# Mutational analysis of a nanobody designed against thioredoxin domain-containing protein 17

The target is thioredoxin domain-containing protein 17 from Phthiraptera.

Target sequence: MVTEVHVDGYDALNELLHSLNPETKLVLYFAGQVNDKGENWCPDCQAAEPIVKEVLEECSKKNFTFIHVSVGSREEWKDPNCKFRTDERFKLTSVPTLIKFHSVERLNDIECQDKENIRMLFEDL

Starting nanobody (numbered sequentially, not by an antibody scheme): QVQLVESGGGLVQAGGSLRLSCAASGFTVSERTMAWYRQAPGKEREWVAAILRGVDETKYADSVKGRFTISRDNAKNTVYLQMNSLKPEDTAVYYCYVYKGKEYWGQGTQVTVSA

Predicted starting complex, target first:
């Protein structure tokens, strides 16, 4: 069973990562903030979201934690001091980004829009 | 000021039960992910269980799954660890934990399970 968690912002993610079992299999999905209409300011995030959701639904027999991380508003994301860009664990350059945590495996914004890339990322979880 | 105070530890025979409490102040327990750790003599501190912020989603170490239950009472600002079917290997000091800008630990409560 996949556990899905949503966190808003860097501090919430950092708190969660410090409180989870360090041996937990984690996938981090970084995306822009959604507005009250459910629209993401990031077009690549809008394109990737249904694809990521579909692959997650295929994973009912897997046992990992999937954390949906809102990086905040477009303005917050574009700030060069954005902690998601500067933190050595993440070093984000684009959204969406998928990271298999404790691994070098990650998918950039374009790669997150290909269902097979996501399936391969999740294969050994 | 964040403070965590554990209680409820003690001596119990194998197969017995204990309920640990962690009274929190300086923050609201429902707004943070809360965890329990334990440390046996001569061993590294190990993660036991967590209850996730905002929802009642819980996670457990494999060694305690099905025996331990983490919960919280928002009215009392308290987190619990119900420990059933206790084994001698559960003997440890149990610590309540929260990360809020930095790590906060309680003083610990001793649990001793005799054969």
């Amino acid at each position: 069973m996949v556990t899905e968690v949503h966190v808003d912002g860097y501090d919430a993610l950092n708190e969660l990562l410090h409180s989870l079992n360090p041996e937990t299999k984690l996938v981090l999905y970084f995306a822009g903030q959604v507005n009250d209409k459910g629209e993401n300011w990031c077009p690549d995030c809008q394109a990737a979201e249904p694809i990521v959701k579909e692959v997650l639904e295929e994973c009912s027999k897997k046992n990992f934690t999937f954390i949906h991380v809102s990086v905040g508003s477009r303005e917050e994301w574009k700030d060069p001091n954005c902690k998601f860009r500067t933190d050595e664990r993440f070093k984000l350059t684009s959204v969406p980004t998928l990271i298999k945590f404790h691994s070098v495996e990650r998918l950039n914004d374009i790669e997150c829009q290909d269902k097979e890339n996501i399936r391969m990322l999740f294969e050994d979880l | 000021q964040v403070q965590l105070v554990e209680s409820g530890g003690g001596l119990v025979q194998a197969g017995g039960s204990l309920r640990l409490s962690c009274a929190a102040s300086g923050f609201t327990v429902s707004e943070r992910t809360m965890a329990w750790y334990r440390q046996a003599p001569g061993k590294e501190r190990e993660w036991v269980a967590a209850i996730l912020r905002g929802v009642d989603e819980t996670k457990y170490a494999d060694s305690v799954k099905g025996r331990f239950t983490i919960s919280r009472d928002n009215a009392k600002n308290t987190v619990y660890l119900q420990m059933n079917s206790l084994k001698p290997e559960d003997t440890a000091v149990y610590y309540c934990y929260v990360y809020k800008g930095k790590e906060y630990w309680g003083q610990g409560t001793q649990v001793t399970v005799s054969a």

All structures and binding effects described here are computational predictions, not measurements.

(1) Here the combination of T33N, L52W, E57N and Y99K sharply lowers predicted binding relative to the starting design, the initial incumbent. In that design, Thr33 of CDR1 rests against target Leu16 and Ser19, while Leu52 and Glu57 of CDR2 only graze the target. Tyr99 of CDR3 hydrogen-bonds to target Asn14 and lies along Asn14, Glu15 and His18. The variant has no reliable bound pose, and the loss cannot be assigned to any one mutation.

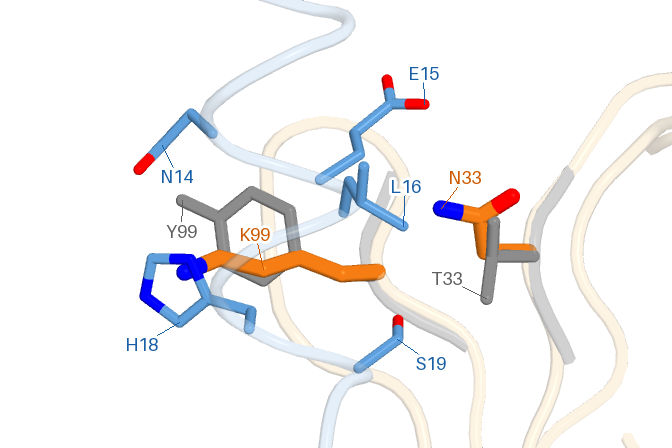
Y99K and T33N overlaid on the incumbent's pose, with old side chains in gray, new ones in orange and target Asn14, Glu15, Leu16, His18 and Ser19 in blue. Only one of the repeated predictions is pictured each time, with dashes for its possible hydrogen bonds; the discussion ignores those that don't recur across predictions.

(2) Modeling suggests that, upon T33V, the binder loses affinity for the target. Valine is close to threonine in size and branching but has a methyl in place of the hydroxyl. The contacts with target Leu16 and Ser19 might seem easy to preserve, yet the variant cannot be placed with confidence. Added hydrophobicity alone does not appear to suit this position.

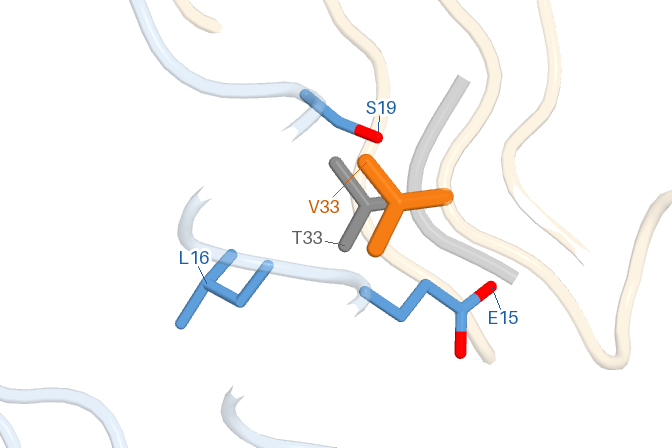
T33V with target Glu15, Leu16 and Ser19.

(3) What R53I and Y99W do together is greatly reduce predicted binding. The first removes the salt bridge from CDR2 Arg53 to target Glu15. The second replaces the phenol that hydrogen-bonds to target Asn14 with a bulkier indole. No dependable complex emerges, and either the lost charge or the altered ring could be responsible.

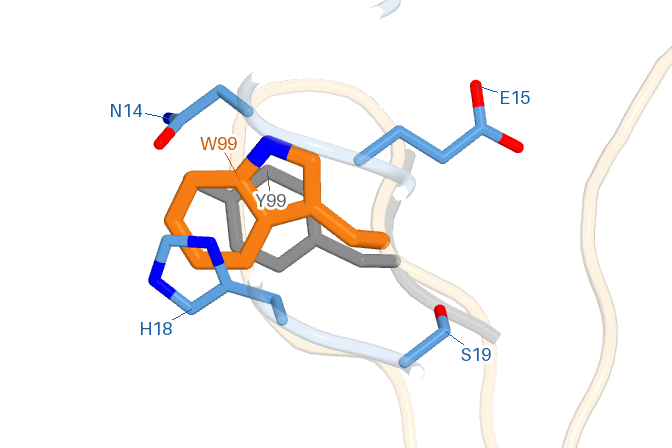
Y99W with target Asn14, Glu15, His18 and Ser19.

(4) Here K100Q keeps predicted binding about steady. Neither lysine nor glutamine at this CDR3 position makes a persistent contact with the target, which probably explains why removing the positive charge matters so little. The mutation is not carried forward.

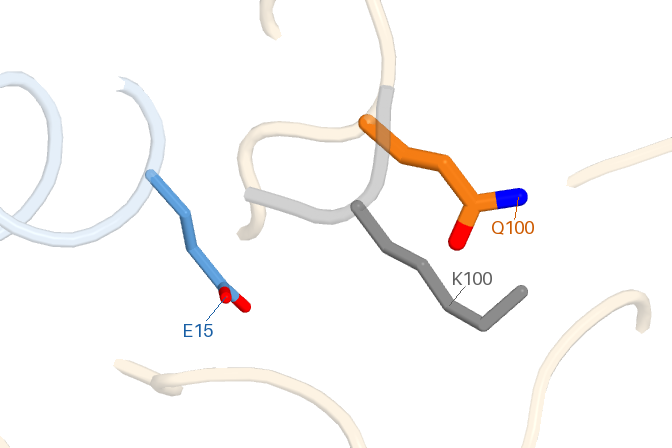
K100Q with target Glu15.

(5) Modeling suggests that, upon T33N and Y99K, the binder loses much of its affinity. This pair comes from variant 1 and again leaves the binding mode unresolved, so the CDR2 mutations are not needed for a large loss. Asparagine lacks the methyl group that threonine can offer target Leu16, and flexible lysine may substitute poorly for a flat ring against target His18. The two effects are not separated.

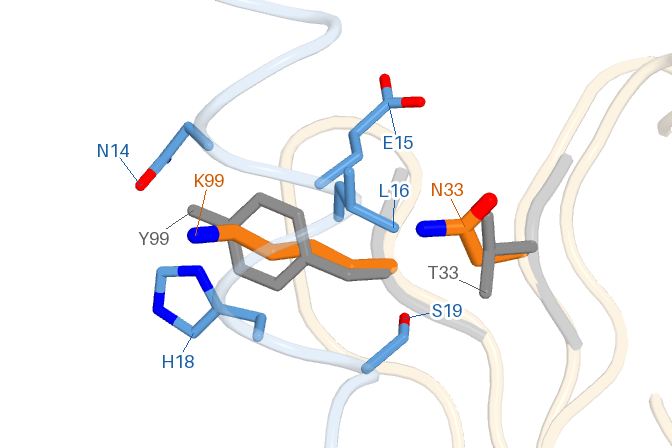
Y99K and T33N overlaid on the incumbent's pose, beside target Asn14, Glu15, Leu16, His18 and Ser19.

(6) What Y99L does by itself is severely reduce predicted binding. Leucine is hydrophobic, but it has neither a hydroxyl to offer target Asn14 nor an aromatic face to lay across Glu15 and His18. The variant adopts no trustworthy pose. This single mutation identifies binder Tyr99 as important, plausibly because it combines reach, flatness and a polar tip.

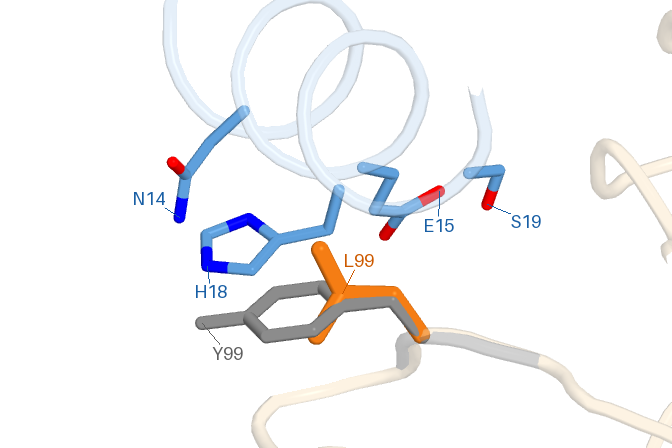
Y99L overlaid on the incumbent's pose, beside target Asn14, Glu15, His18 and Ser19.

(7) Here G101I markedly lowers computed binding. Gly101 of CDR3 has no lasting contact with the target, so contacts do not explain why the variant lacks a well-defined pose. One possibility is that the loop needs a backbone conformation that is easy for glycine and strained for β-branched isoleucine.

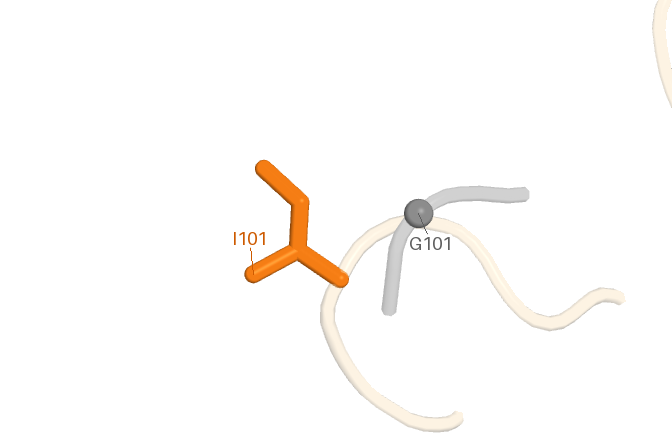
G101I, with no target residue near enough to be drawn.

(8) Modeling suggests that, upon T33S, Y97D, Y99W and K100D, affinity falls steeply. In the incumbent, Tyr97 of CDR3 lies against target His18 and Ser19 and hydrogen-bonds to the His18 backbone. Aspartate removes that ring, and the two new carboxylates might also be repelled by target Glu15. With binder positions 33 and 99 changed as well and no credible complex to inspect, the cause remains open.

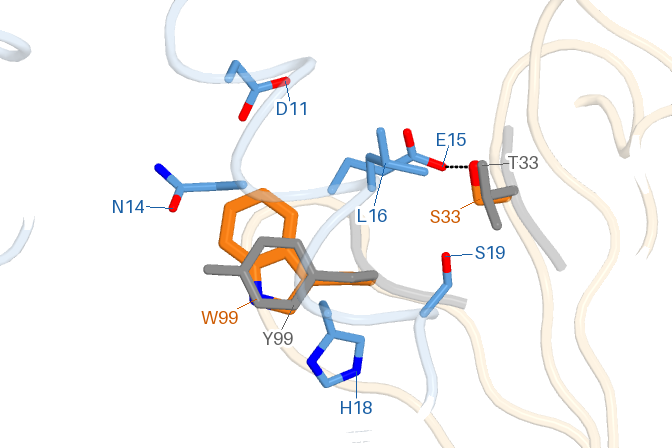
Y99W and T33S with target Asp11, Asn14, Glu15, Leu16, His18 and Ser19.

(9) What K59F does is greatly boost predicted binding. Lys59 of CDR2 leans on target Thr3, whereas phenylalanine settles against Val5, on a target strand, and Leu20, in the loop just after the helix. These aliphatic side chains form a nonpolar patch, which an aromatic ring can presumably cover without the cost of desolvating a charge. This variant becomes the incumbent.

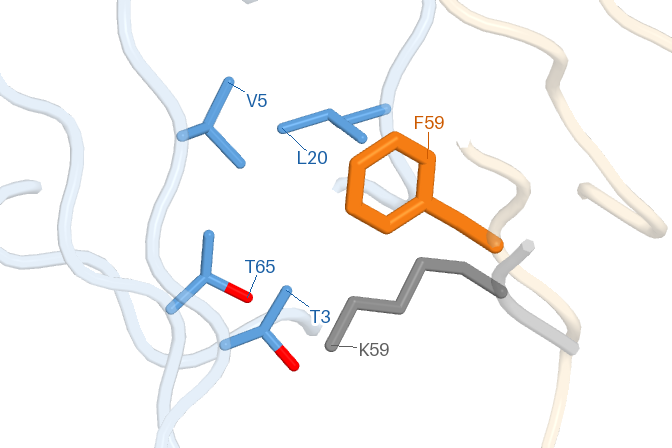
K59F with target Thr3, Val5, Leu20 and Thr65.

(10) Here F59R sharply lowers predicted binding. The close fit of phenylalanine against target Val5 and Leu20 gives way to glancing contacts between arginine and target Thr3, Val5 and Leu20. Both long cationic residues thus fare far worse than phenylalanine, supporting the inference that this site favors nonpolar bulk. The binder keeps Phe59.

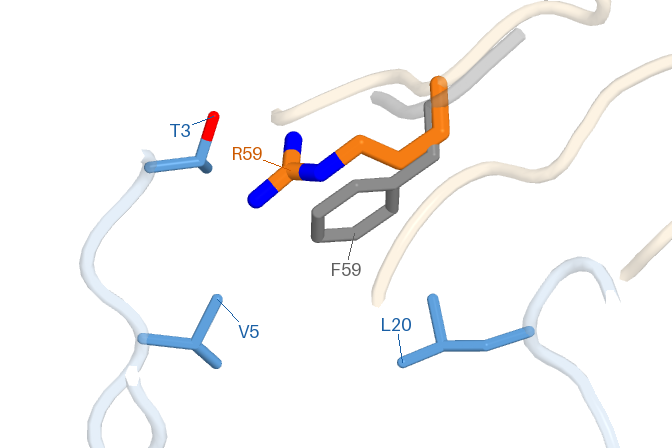
F59R with target Thr3, Val5 and Leu20.

(11) Modeling suggests that, upon Y97D and Y99W, the binder suffers a large loss of affinity. Both tyrosines of the incumbent meet target His18, with Tyr97 also reaching Ser19 and Tyr99 reaching Glu15. Shortening one to a charged group and enlarging the other leaves no convincing pose, even with binder Phe59 present. Disrupted packing around the histidine is a likely cause, although neither mutation is isolated.

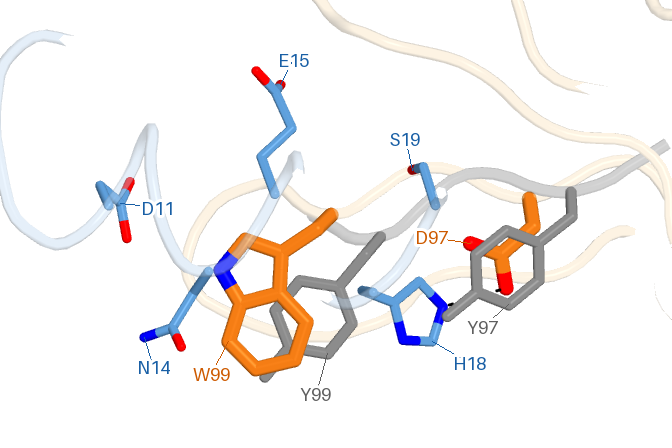
Y99W and Y97D with target Asp11, Asn14, Glu15, His18 and Ser19.

(12) What Y97T does is reduce predicted binding. Threonine still touches target His18 and hydrogen-bonds to it, but the tyrosine's bond to the His18 backbone and its contact with Ser19 are gone. Elsewhere, binder Arg32 gains a salt bridge to target Asp11, and binder Thr33 and Ala35 gain, respectively, a backbone hydrogen bond and a packing contact with target Ser19. Meanwhile binder Leu52, Arg53 and Phe59 lose their respective contacts with target Leu16, Ala12 and Val5. The gains in CDR1 apparently do not repay the lost ring and CDR2 packing.

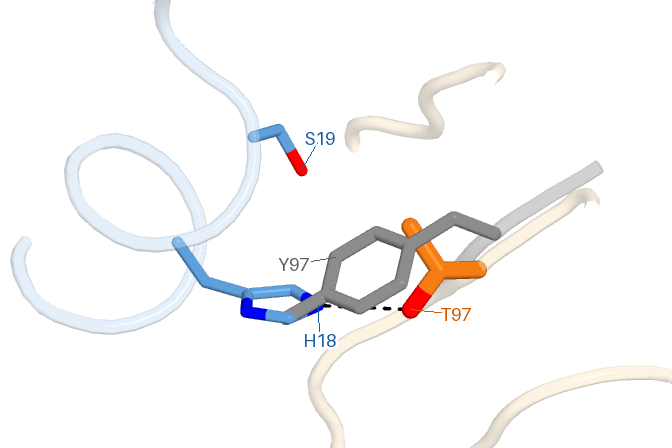
Y97T with target His18 and Ser19.

(13) Here A50Q strongly lowers computed binding. Ala50 of CDR2 only brushes target Ser19, yet the glutamine variant cannot be positioned reliably. A light contact need not imply spare room, and the longer polar side chain may crowd either the end of the target helix or neighboring binder residues.

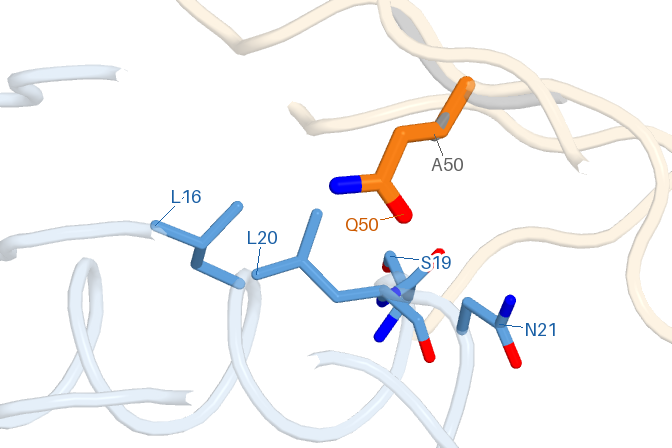
A50Q overlaid on the incumbent's pose, beside target Leu16, Ser19, Leu20 and Asn21.

(14) Modeling suggests that, upon T33P and L52I, the binder gains affinity for the target. In the incumbent, Thr33 contacts target Glu15 and Ser19 and makes a backbone hydrogen bond to Glu15. Proline instead sits against Glu15 and Leu16, and its backbone bonds to Ser19. Binder Ile52 preserves the leucine's contact with target Leu16. Binder Phe59 exchanges target Val5 for Thr3, and binder Arg53 gives up both its contact with target Ala12 and its salt bridge to Glu15, so that bridge appears dispensable here. Proline may stiffen CDR1 in a useful shape, or isoleucine may fit better, but the gain can be credited only to the pair. Both mutations pass into the new incumbent.

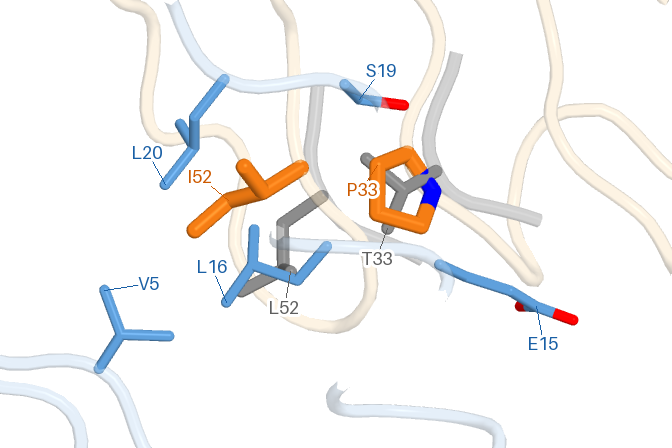
T33P and L52I with target Val5, Glu15, Leu16, Ser19 and Leu20.

(15) What P33M, E57D, Y97N and Y99L do jointly is greatly reduce predicted binding. Flexible methionine replaces the proline beside target Glu15 and Leu16, both rings at target His18 disappear, and binder Glu57, which skims target Thr3 to Val5, is shortened. The resulting pose is uncertain. Given variant 6, Y99L could suffice for the loss, so little can be inferred about the other three mutations.

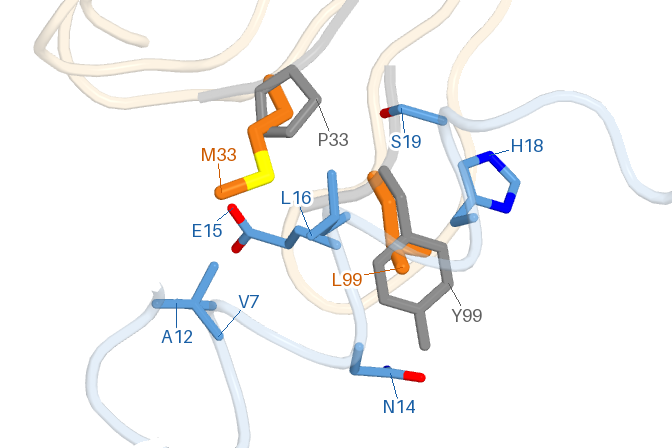
P33M and Y99L with target residues including Asn14, Glu15, Leu16, His18 and Ser19.

(16) Here the set R32Y, M34L, I52W and Y99I lowers predicted binding by a wide margin. Tyrosine cannot maintain the salt bridge from CDR1 Arg32 to target Glu15, and tryptophan may be too large for the site beside target Leu16. Y99I removes the ring at target Glu15 and His18, while M34L alters a CDR1 residue in marginal contact with target Ser19. No reliable structure is available to distinguish these effects.

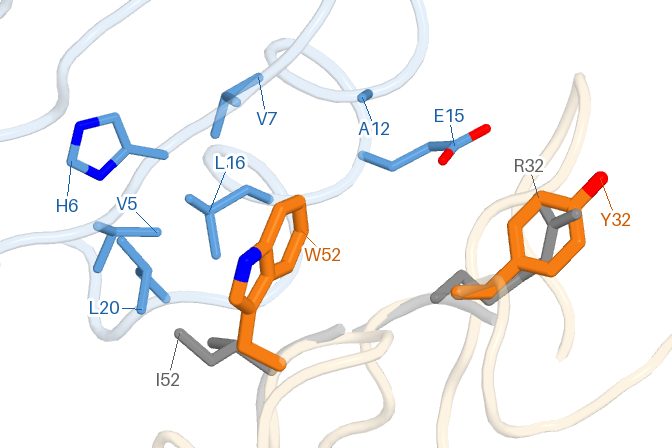
I52W and R32Y with target residues including Val5, Ala12, Glu15, Leu16 and Leu20.

(17) Modeling suggests that, upon R32K, T58P, K100I and E103D, the binder gains affinity. Lys32 retains the arginine's packing and salt bridge with target Glu15. Position 58 in CDR2 still makes no sustained contact, and CDR3 positions 100 and 103 remain at the fringes of target Glu15 and His18, respectively. Elsewhere, binder Val55 now meets target Val5 and binder Tyr99 meets target Asn14, while binder Tyr97 loses its hydrogen bond to the target His18 backbone. The mutated residues' own contacts do not explain the gain, which may reflect an adjustment of the loops. All four mutations are retained.

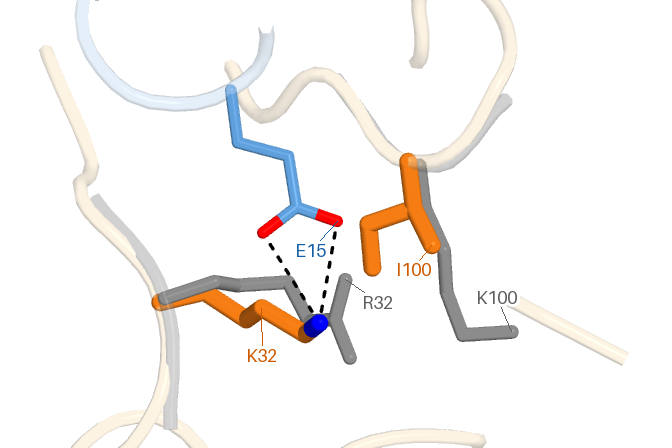
R32K and K100I with target Glu15.

Variant 17 is the best design overall. It carries R32K, T33P, L52I, T58P, K59F, K100I and E103D, has a confidently modeled interface, and is predicted to bind far better than the starting nanobody.

Final sequence: QVQLVESGGGLVQAGGSLRLSCAASGFTVSEKPMAWYRQAPGKEREWVAAIIRGVDEPFYADSVKGRFTISRDNAKNTVYLQMNSLKPEDTAVYYCYVYIGKDYWGQGTQVTVSA

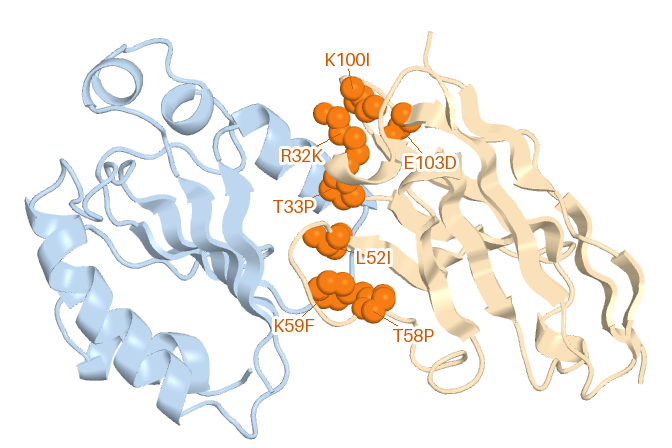
The final complex, with the target in pale blue, the binder in pale orange and side chains that differ from the start as orange spheres.

The predictions favor a binder that covers the target helix from Asn14 to Ser19 together with the adjacent nonpolar surface. The clearest preference is for phenylalanine over lysine or arginine at binder position 59, which in the final design lies against target Thr3, Leu20 and Thr65. Tyrosines are favored at binder positions 97 and 99, both against target His18, with Tyr99 extending across Asn14 and Glu15. Binder Pro33 and Ile52 are favored as a pair around target Leu16, and either arginine or lysine at binder position 32 complements target Glu15. Binder Ala35 on target Ser19, Val55 on target Val5, and framework Trp47, which bonds to the target Ser19 backbone and covers Leu20 and Asn21, complete the interface but are untested by mutation.

The predictions disfavor a positive charge at binder position 59, smaller nonaromatic replacements for either tyrosine, valine at 33, and the enlargement of Ala50 to glutamine or Gly101 to isoleucine. Tryptophan at 52 or 99 also warrants caution, although it appears only alongside other mutations. Binder position 100, at the edge of the interface, seems more tolerant of change.